# Mutating a minibinder against a DinB-like protein

The target was a DinB-like domain-containing protein from Paenibacillaceae.

Target sequence, possibly a single domain: MEYGMVNVLDRHLEPVLVMLEQLVEVCPEDIWLDRRRNYWKHVLHAITGIAFWMRQQDETFQLPDFGNGISPDFEDESTASPTMAEVTGYIRQMKDKAVGFLKQLDDSGLLAASAVYPPMTQADVVIMQIRHIQHHIGYCNHILSESGHHTVLWQG

Starting binder sequence: MRRFRRRRNVKRVKGPNALAEFKKDLQPLTGKEPVTEEDLEDLLARYVDQEDIRFFLSFQISDGGGESEKLREIARRALKILKAQ

Predicted complex (target, then binder):
């Protein structure tokens, strides 16, 4: 087993992606569709951070396209909601993107500047995604708990 | 009679430093009274990659980023301008 820092980061990123997917799987439909709670917005916004921050050199960022003006932007005025299946599919897509991003790095590559935000290193960008995704998992778990549902459990 | 706002053609920012420069340019507006639509349009016109700016602004609005409520308000206004274009 390789014990380099890339593997350490991967071991911490995968659990939050698992939890995020579980948040979609367990969500009741009425909570998913309630735009006052923004449950799916938290999920979509969190996972879109991988697309935005974990880019290859010169890669253009594109928002996920679910149609009907659906976006991760909380200030968006659209009334449409994505399906749970569409969001699960995108999470899995971003999981593959994150795996590919990490596989192209070695430990010295982690110290290189971010492709999109040079004041950060590549390691900073990955850690930021771990923190960002866990942050929004907390919001979604609070919504579930407040509504009388079981939360998604911490993944070790 | 002139209907167009004149744009200052200062350095057009693109490439890997664009978001860092944008964040640095956005901060001073938190101390300005009032922050006008022209201030925001002039700032946004200096940046080439508007999709990057659009999502970055969305991050500042929703996640706070440890910044002030004034910065969040300015980011919200800037994002509205980008979406109207």
């Amino acid at each position: 087993m390789e014990y380099g820092m890339v593997n350490v980061l991967d071991r911490h990123l995968e659990p939050v992606l698992v939890m995020l997917e579980q948040l979609v799987e367990v969500c009741p439909e009425d909570i998913w569709l309630d735009r006052r709670r923004n449950y799916w917005k938290h999920v979509l916004h969190a996972i879109t951070g991988i697309a935005f921050w974990m880019r290859q050199q010169d890669e253009t960022f594109q928002l996920p396209d679910f149609g009907n003006g659906i976006s991760p932007d909380f200030e968006d005025e659209s009334t449409a909601s994505p399906t749970m299946a569409e969001v699960t599919g995108y999470i899995r897509q971003m999981k593959d993107k994150a795996v590919g991003f990490l596989k192209q790095l070695d430990d010295s590559g982690l110290l290189a500047a971010s492709a999109v935000y040079p004041p950060m290193t590549q390691a900073d960008v990955v850690i930021m995604q771990i923190r960002h995704i866990q942050h929004h998992i907390g919001y979604c778990n609070h919504i579930l708990s407040e509504s009388g549902h079981h939360t998604v459990l911490w993944q070790g | 009679m002139r209907r167009f706002r004149r744009r200052r053609n200062v350095k057009r920012v693109k490439g890997p430093n664009a978001l860092a420069e944008f964040k640095k340019d956005l901060q001073p507006l938190t101390g300005k009274e009032p922050v006008t639509e022209e201030d925001l349009e002039d700032l946004l016109a200096r940046y080439v990659d508007q999709e990057d700016i659009r999502f970055f602004l969305s991050f500042q609005i929703s996640d706070g980023g440890g910044e002030s409520e004034k910065l969040r308000e300015i980011a919200r206004r800037a994002l509205k301008i980008l979406k109207a274009q």

All structures and outcomes here were computed predictions, with nothing measured in a lab.

## I61V

The mutation I61V, in the binder's fourth helix, was predicted to be harmful, so the starting design remained the running best. Valine, one carbon smaller, still lay against target Glu75. Nearby, binder Phe59 gained contact with target His45, but binder Ser62 lost its hydrogen bond to that histidine and binder Phe56 left target Trp53. The cost may therefore have been indirect.

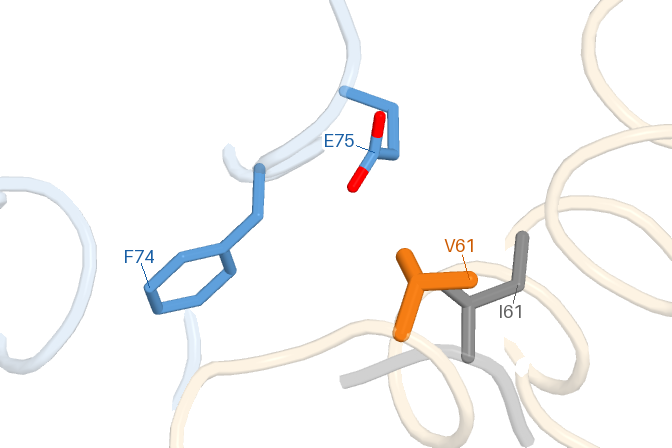
I61V beside target Phe74 and Glu75, with the old side chain gray, the new one orange and target residues blue. Only one of the repeated predictions is pictured each time, with dashes for its possible hydrogen bonds; some don't hold up in repeat predictions, and the text doesn't count them.

## D52V

D52V, also in helix 4, gave a large predicted loss and was dropped. Binder Asp52 had rested on target Phe52 and formed a salt bridge with target Arg55. Valine cannot pair with a positive charge, a plausible cause, although the mutant could not be placed reliably on the target.

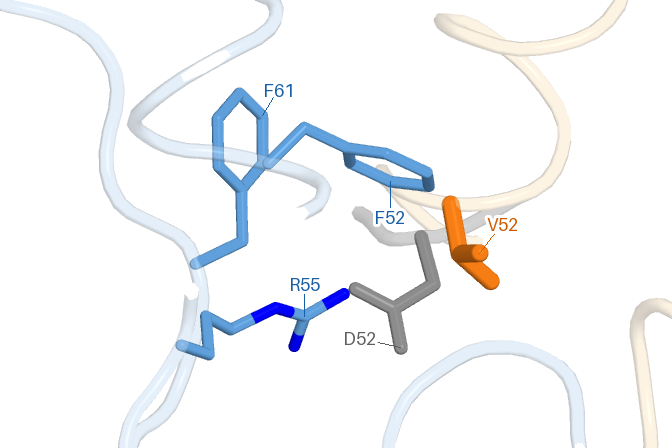
D52V with target Phe52, Arg55 and Phe61.

## L79K

The L79K mutant, altered in helix 5, was expected to be a stronger binder and became the running best. Leucine had only grazed target Asp73, whereas lysine lay along target Asp73 and Glu75 and formed a salt bridge with the aspartate. Binder Arg54 also gained salt bridges to target Asp73 and Asp76. Positive charge appeared to suit this acidic loop.

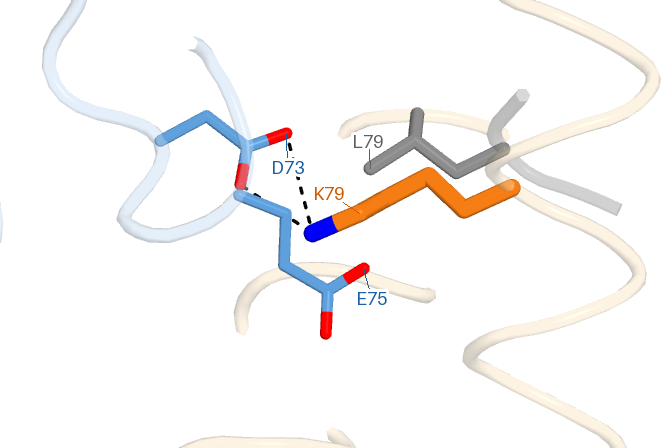
L79K beside target Asp73 and Glu75.

## K23R

K23R, in helix 2, was predicted to be harmless but brought no gain and was not kept. Lysine and arginine both just brushed target Tyr117, so exchanging these positive side chains probably altered little.

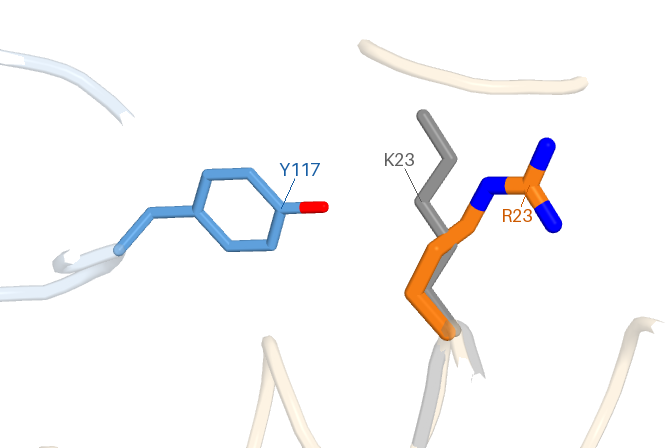
K23R near target Tyr117.

## F56W

With F56W in helix 4, the binder was predicted to bind worse, and the mutation was discarded. Binder Phe56 had nestled among target Phe52, Trp53 and Tyr117, while tryptophan kept only Trp53. The salt bridges from binder Arg54 also disappeared. The larger ring may have fitted this aromatic cluster poorly.

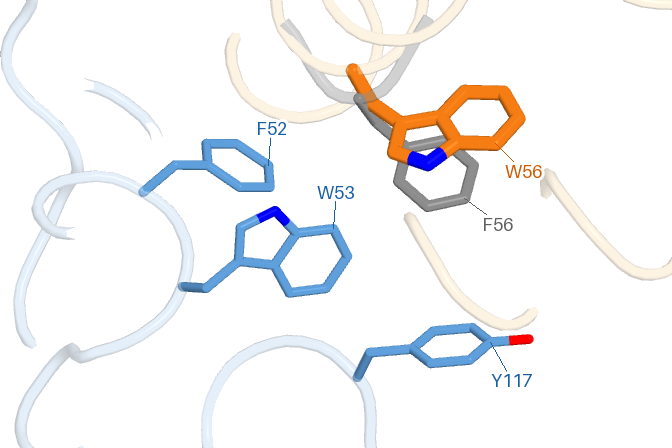
F56W among target Phe52, Trp53 and Tyr117.

## R76K

R76K, in helix 5, was predicted to be neutral, and arginine stayed. Lysine still leaned on target Glu75 but lacked arginine's salt bridge to it, suggesting that this bridge contributed little.

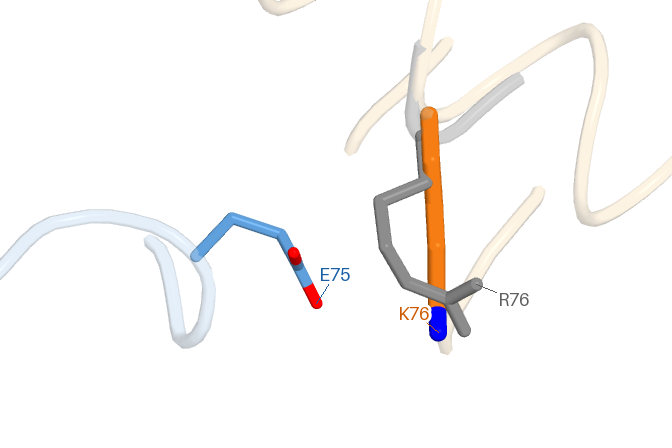
R76K beside target Glu75.

## P16V, F59I and I61K

This mutant combined P16V in a loop with F59I and I61K in helix 4. It was expected to be a much weaker binder and was set aside. Binder Phe59 had reached target His45, Gly49, Phe52, Trp53 and His132, but isoleucine retained only His45. Binder positions 16 and 61 skimmed the target both before and after. Losing the ring was the likeliest cause, though the mutations were not separated.

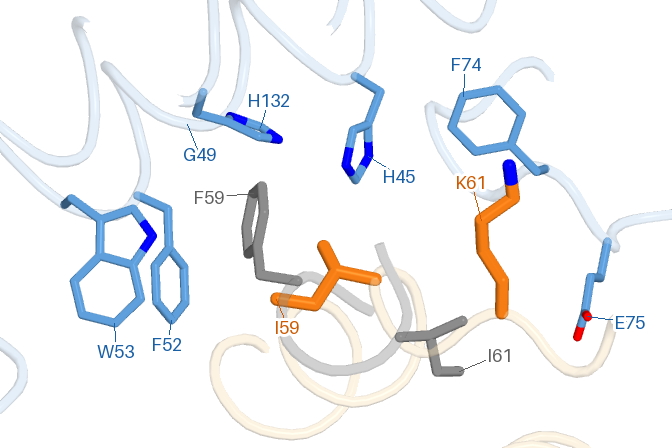
F59I and I61K with target His45, Gly49, Phe52, Trp53, Phe74, Glu75 and His132.

## F59Q

On its own, F59Q brought a predicted loss and was rejected. Glutamine stayed against target His45 and hydrogen-bonded to target Trp53, but gave up the ring's contacts with target Gly49, Phe52 and His132. A polar bond apparently could not replace broad aromatic packing on these helices.

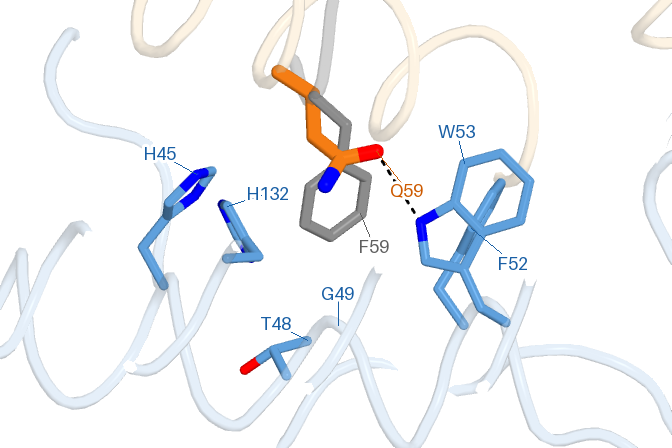
F59Q with target His45, Thr48, Gly49, Phe52, Trp53 and His132.

## N17E

The N17E mutant, changed in helix 2, was predicted to bind about as well as the running best and was not adopted. Both side chains made only glancing contact with target Pro118, so the added charge probably found no partner. Binder Leu19 lost contact with target Val116 at no evident cost.

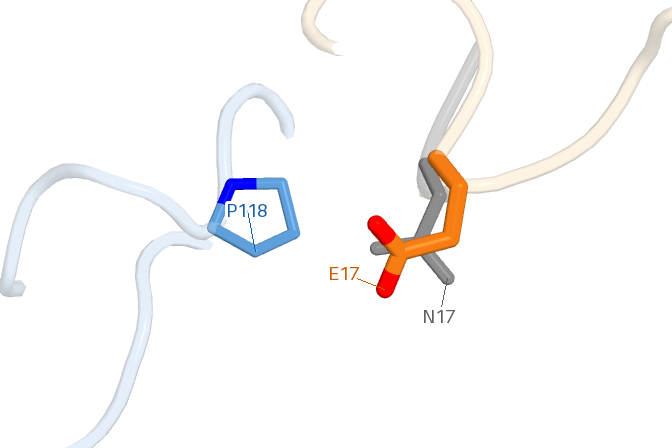
N17E near target Pro118.

## D63K

The loop mutation D63K was predicted to be harmless, leaving the running best unchanged. Binder Asp63 had touched and hydrogen-bonded to target His132, whereas lysine merely skirted target Phe74 and Tyr139. Tolerance of a charge reversal suggested that the hydrogen bond was dispensable.

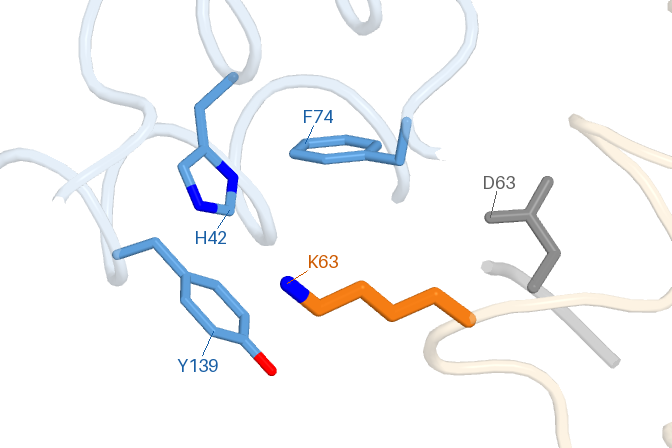
D63K near target His42, Phe74 and Tyr139, with the old binder laid onto the new pose.

## D52P

D52P, in helix 4, was predicted to be very harmful and was dropped. The mutant had no trustworthy bound arrangement from which to read contacts. Like valine, proline removed the charge that paired with target Arg55, and it may also have disturbed the helix.

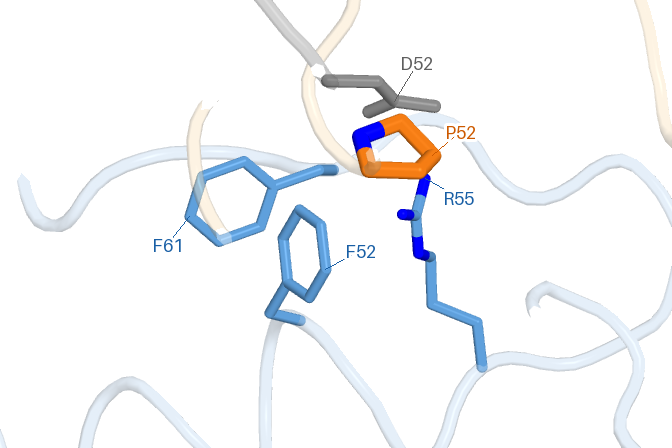
D52P laid onto the earlier design's pose, with target Phe52, Arg55 and Phe61.

## K11E, F59I and K79L

Together, K11E in a loop, F59I in helix 4 and the reversion K79L in helix 5 gave a predicted loss, and none was kept. Binder position 11 had no lasting contact in either form. Binder Ile59 retained only target Trp53 from the ring's partners, and binder Leu79 lost the salt bridge to target Asp73. Given the earlier single mutants, both changes plausibly contributed.

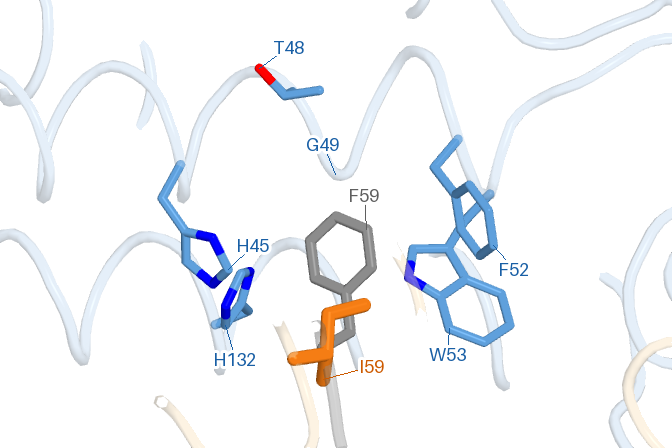
F59I with target His45, Thr48, Gly49, Phe52, Trp53 and His132.

## S58I, G64D and G66S

The mutant carrying S58I in helix 4 and G64D and G66S in the following loop was predicted to bind better and became the running best. Binder Ser58 had hardly reached target His45 and Asp73, while isoleucine settled against Asp73. Binder Gln60 also gained contact with target Trp53. Neither loop position engaged the target steadily, before or after, so added packing was a reasonable explanation, but no mutation could be credited alone. Binder Arg54 lost its salt bridges, which suggested they were not essential.

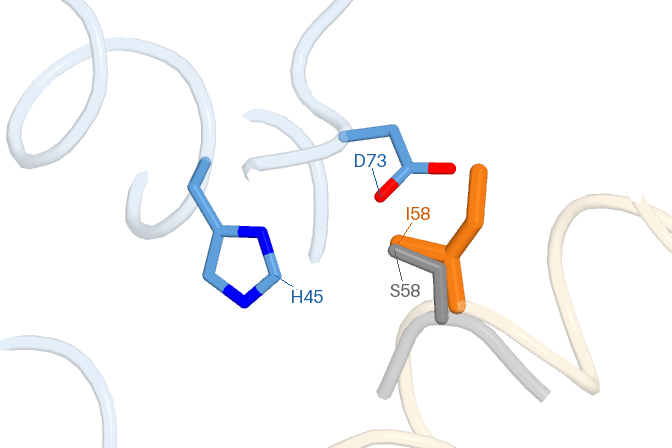
S58I beside target His45 and Asp73.

## L19F

L19F, in helix 2, was expected to make a far weaker binder and was rejected. Binder Leu19 had sat against target Phe52 and Val116, and phenylalanine kept both while adding target Tyr117. The contacts did not explain the loss, though the rigid ring may have been too bulky.

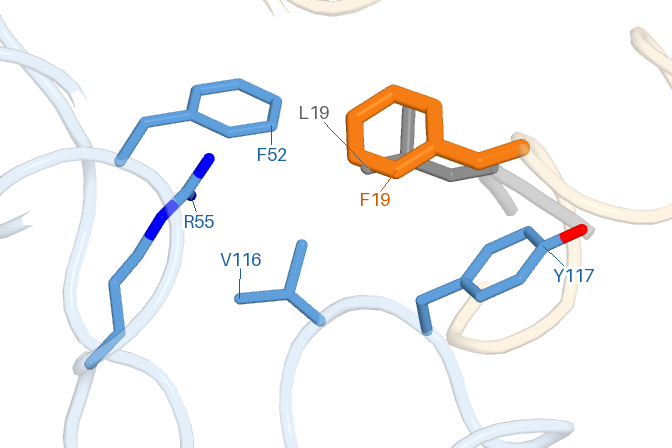
L19F with target Phe52, Arg55, Val116 and Tyr117.

## A20W, F56M and R76K

A20W in helix 2, F56M in helix 4 and R76K in helix 5 jointly produced a large predicted loss and were discarded. Binder Trp20 met target Tyr117 and Pro119, just as alanine had. Binder Met56 withdrew from the aromatic cluster, only grazing target Phe52, and binder Lys76 again lacked the bridge to target Glu75. Since R76K alone had seemed neutral, lost packing at position 56 or bulk at position 20 was more likely responsible.

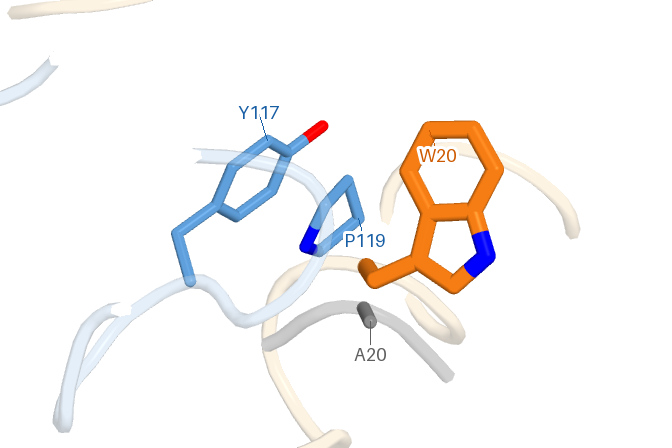
A20W beside target Tyr117 and Pro119.

## D52A

The helix 4 mutant D52A was predicted to bind far worse and was not kept. Alanine lost the salt bridge to target Arg55 and scarcely reached target Phe52, while binder Phe59 slipped off target Trp53. Because alanine suits helices, the missing carboxylate was the simplest explanation shared with valine and proline.

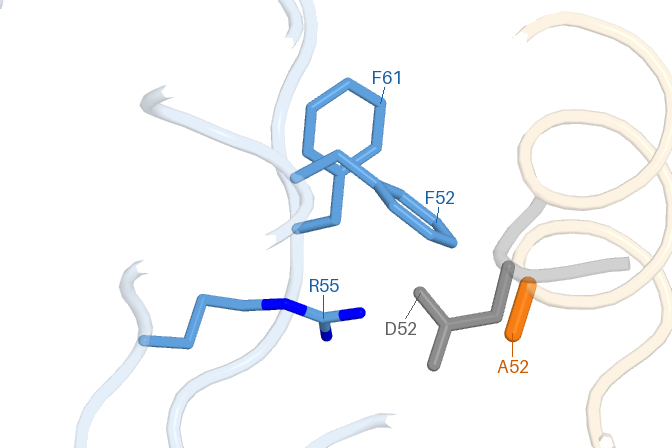
D52A with target Phe52, Arg55 and Phe61.

## N17L, K23F and I58Y

Combining N17L and K23F in helix 2 with I58Y in helix 4 was predicted to be very harmful, so the running best stood. Binder Leu17 now rested on target Pro118, and binder Phe23, like lysine, only brushed target Tyr117. Binder Tyr58 kept contact with target Asp73 and added hydrogen bonds to target His45 and the backbone of target Phe74, while binder Lys79 lost its packing against Asp73. These mostly richer contacts did not account for the loss or single out a mutation.

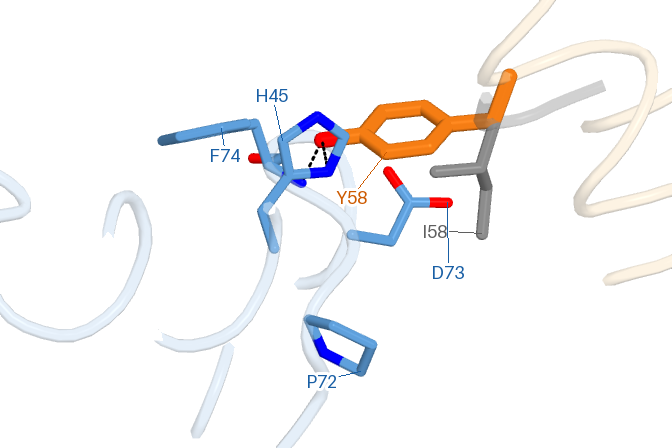
I58Y with target His45, Pro72, Asp73 and Phe74.

## The final design

The overall best design carried L79K, S58I, G64D and G66S. It had a confidently modelled interface and was predicted to bind far better than the starting design.

Final sequence: MRRFRRRRNVKRVKGPNALAEFKKDLQPLTGKEPVTEEDLEDLLARYVDQEDIRFFLIFQISDDGSESEKLREIARRAKKILKAQ

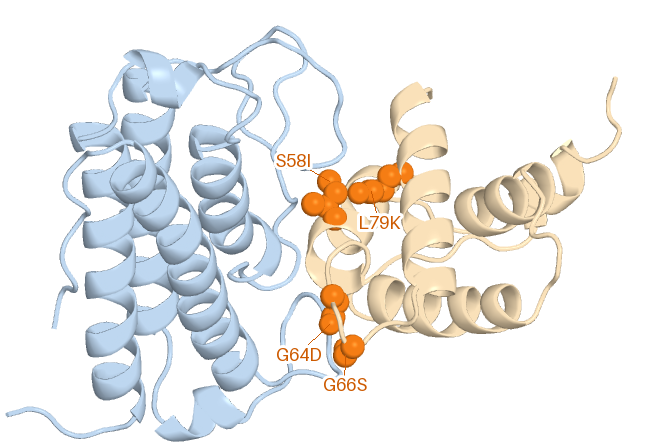
The final complex, with the target pale blue, the binder pale orange and the side chains that differ from the start as orange spheres.

## What this target wants from a binder

The predictions favored an aromatic core on binder helix 4. Binder Phe59 spread across the target's helices around His45, Trp53 and His132, and binder Phe56 fitted among target Phe52, Trp53 and Tyr117. Binder Phe55, never varied, covered target Phe52, Phe61, Leu63 and Pro72. From helix 2, the modest hydrophobic side chains of binder Leu19 and Ala20 met the target loop bearing Val116, Tyr117 and Pro119.

Around that core, the predictions favored matched charges: aspartate at binder position 52 for target Arg55, and lysine at binder position 79 for target Asp73 and Glu75. Binder Arg76 and Lys83 also paired with that acidic loop, though position 76 tolerated lysine. Binder Ile58 was favored as part of a set with Asp64 and Ser66.

The predictions argued against removing the charge at binder position 52, replacing phenylalanine at 56 or 59, enlarging Leu19 to phenylalanine or trimming Ile61 to valine. Large aromatics at binder positions 20, 23 and 58 were suspect too, but appeared only in combined mutants. Extra contacts alone were no assurance of better predicted binding.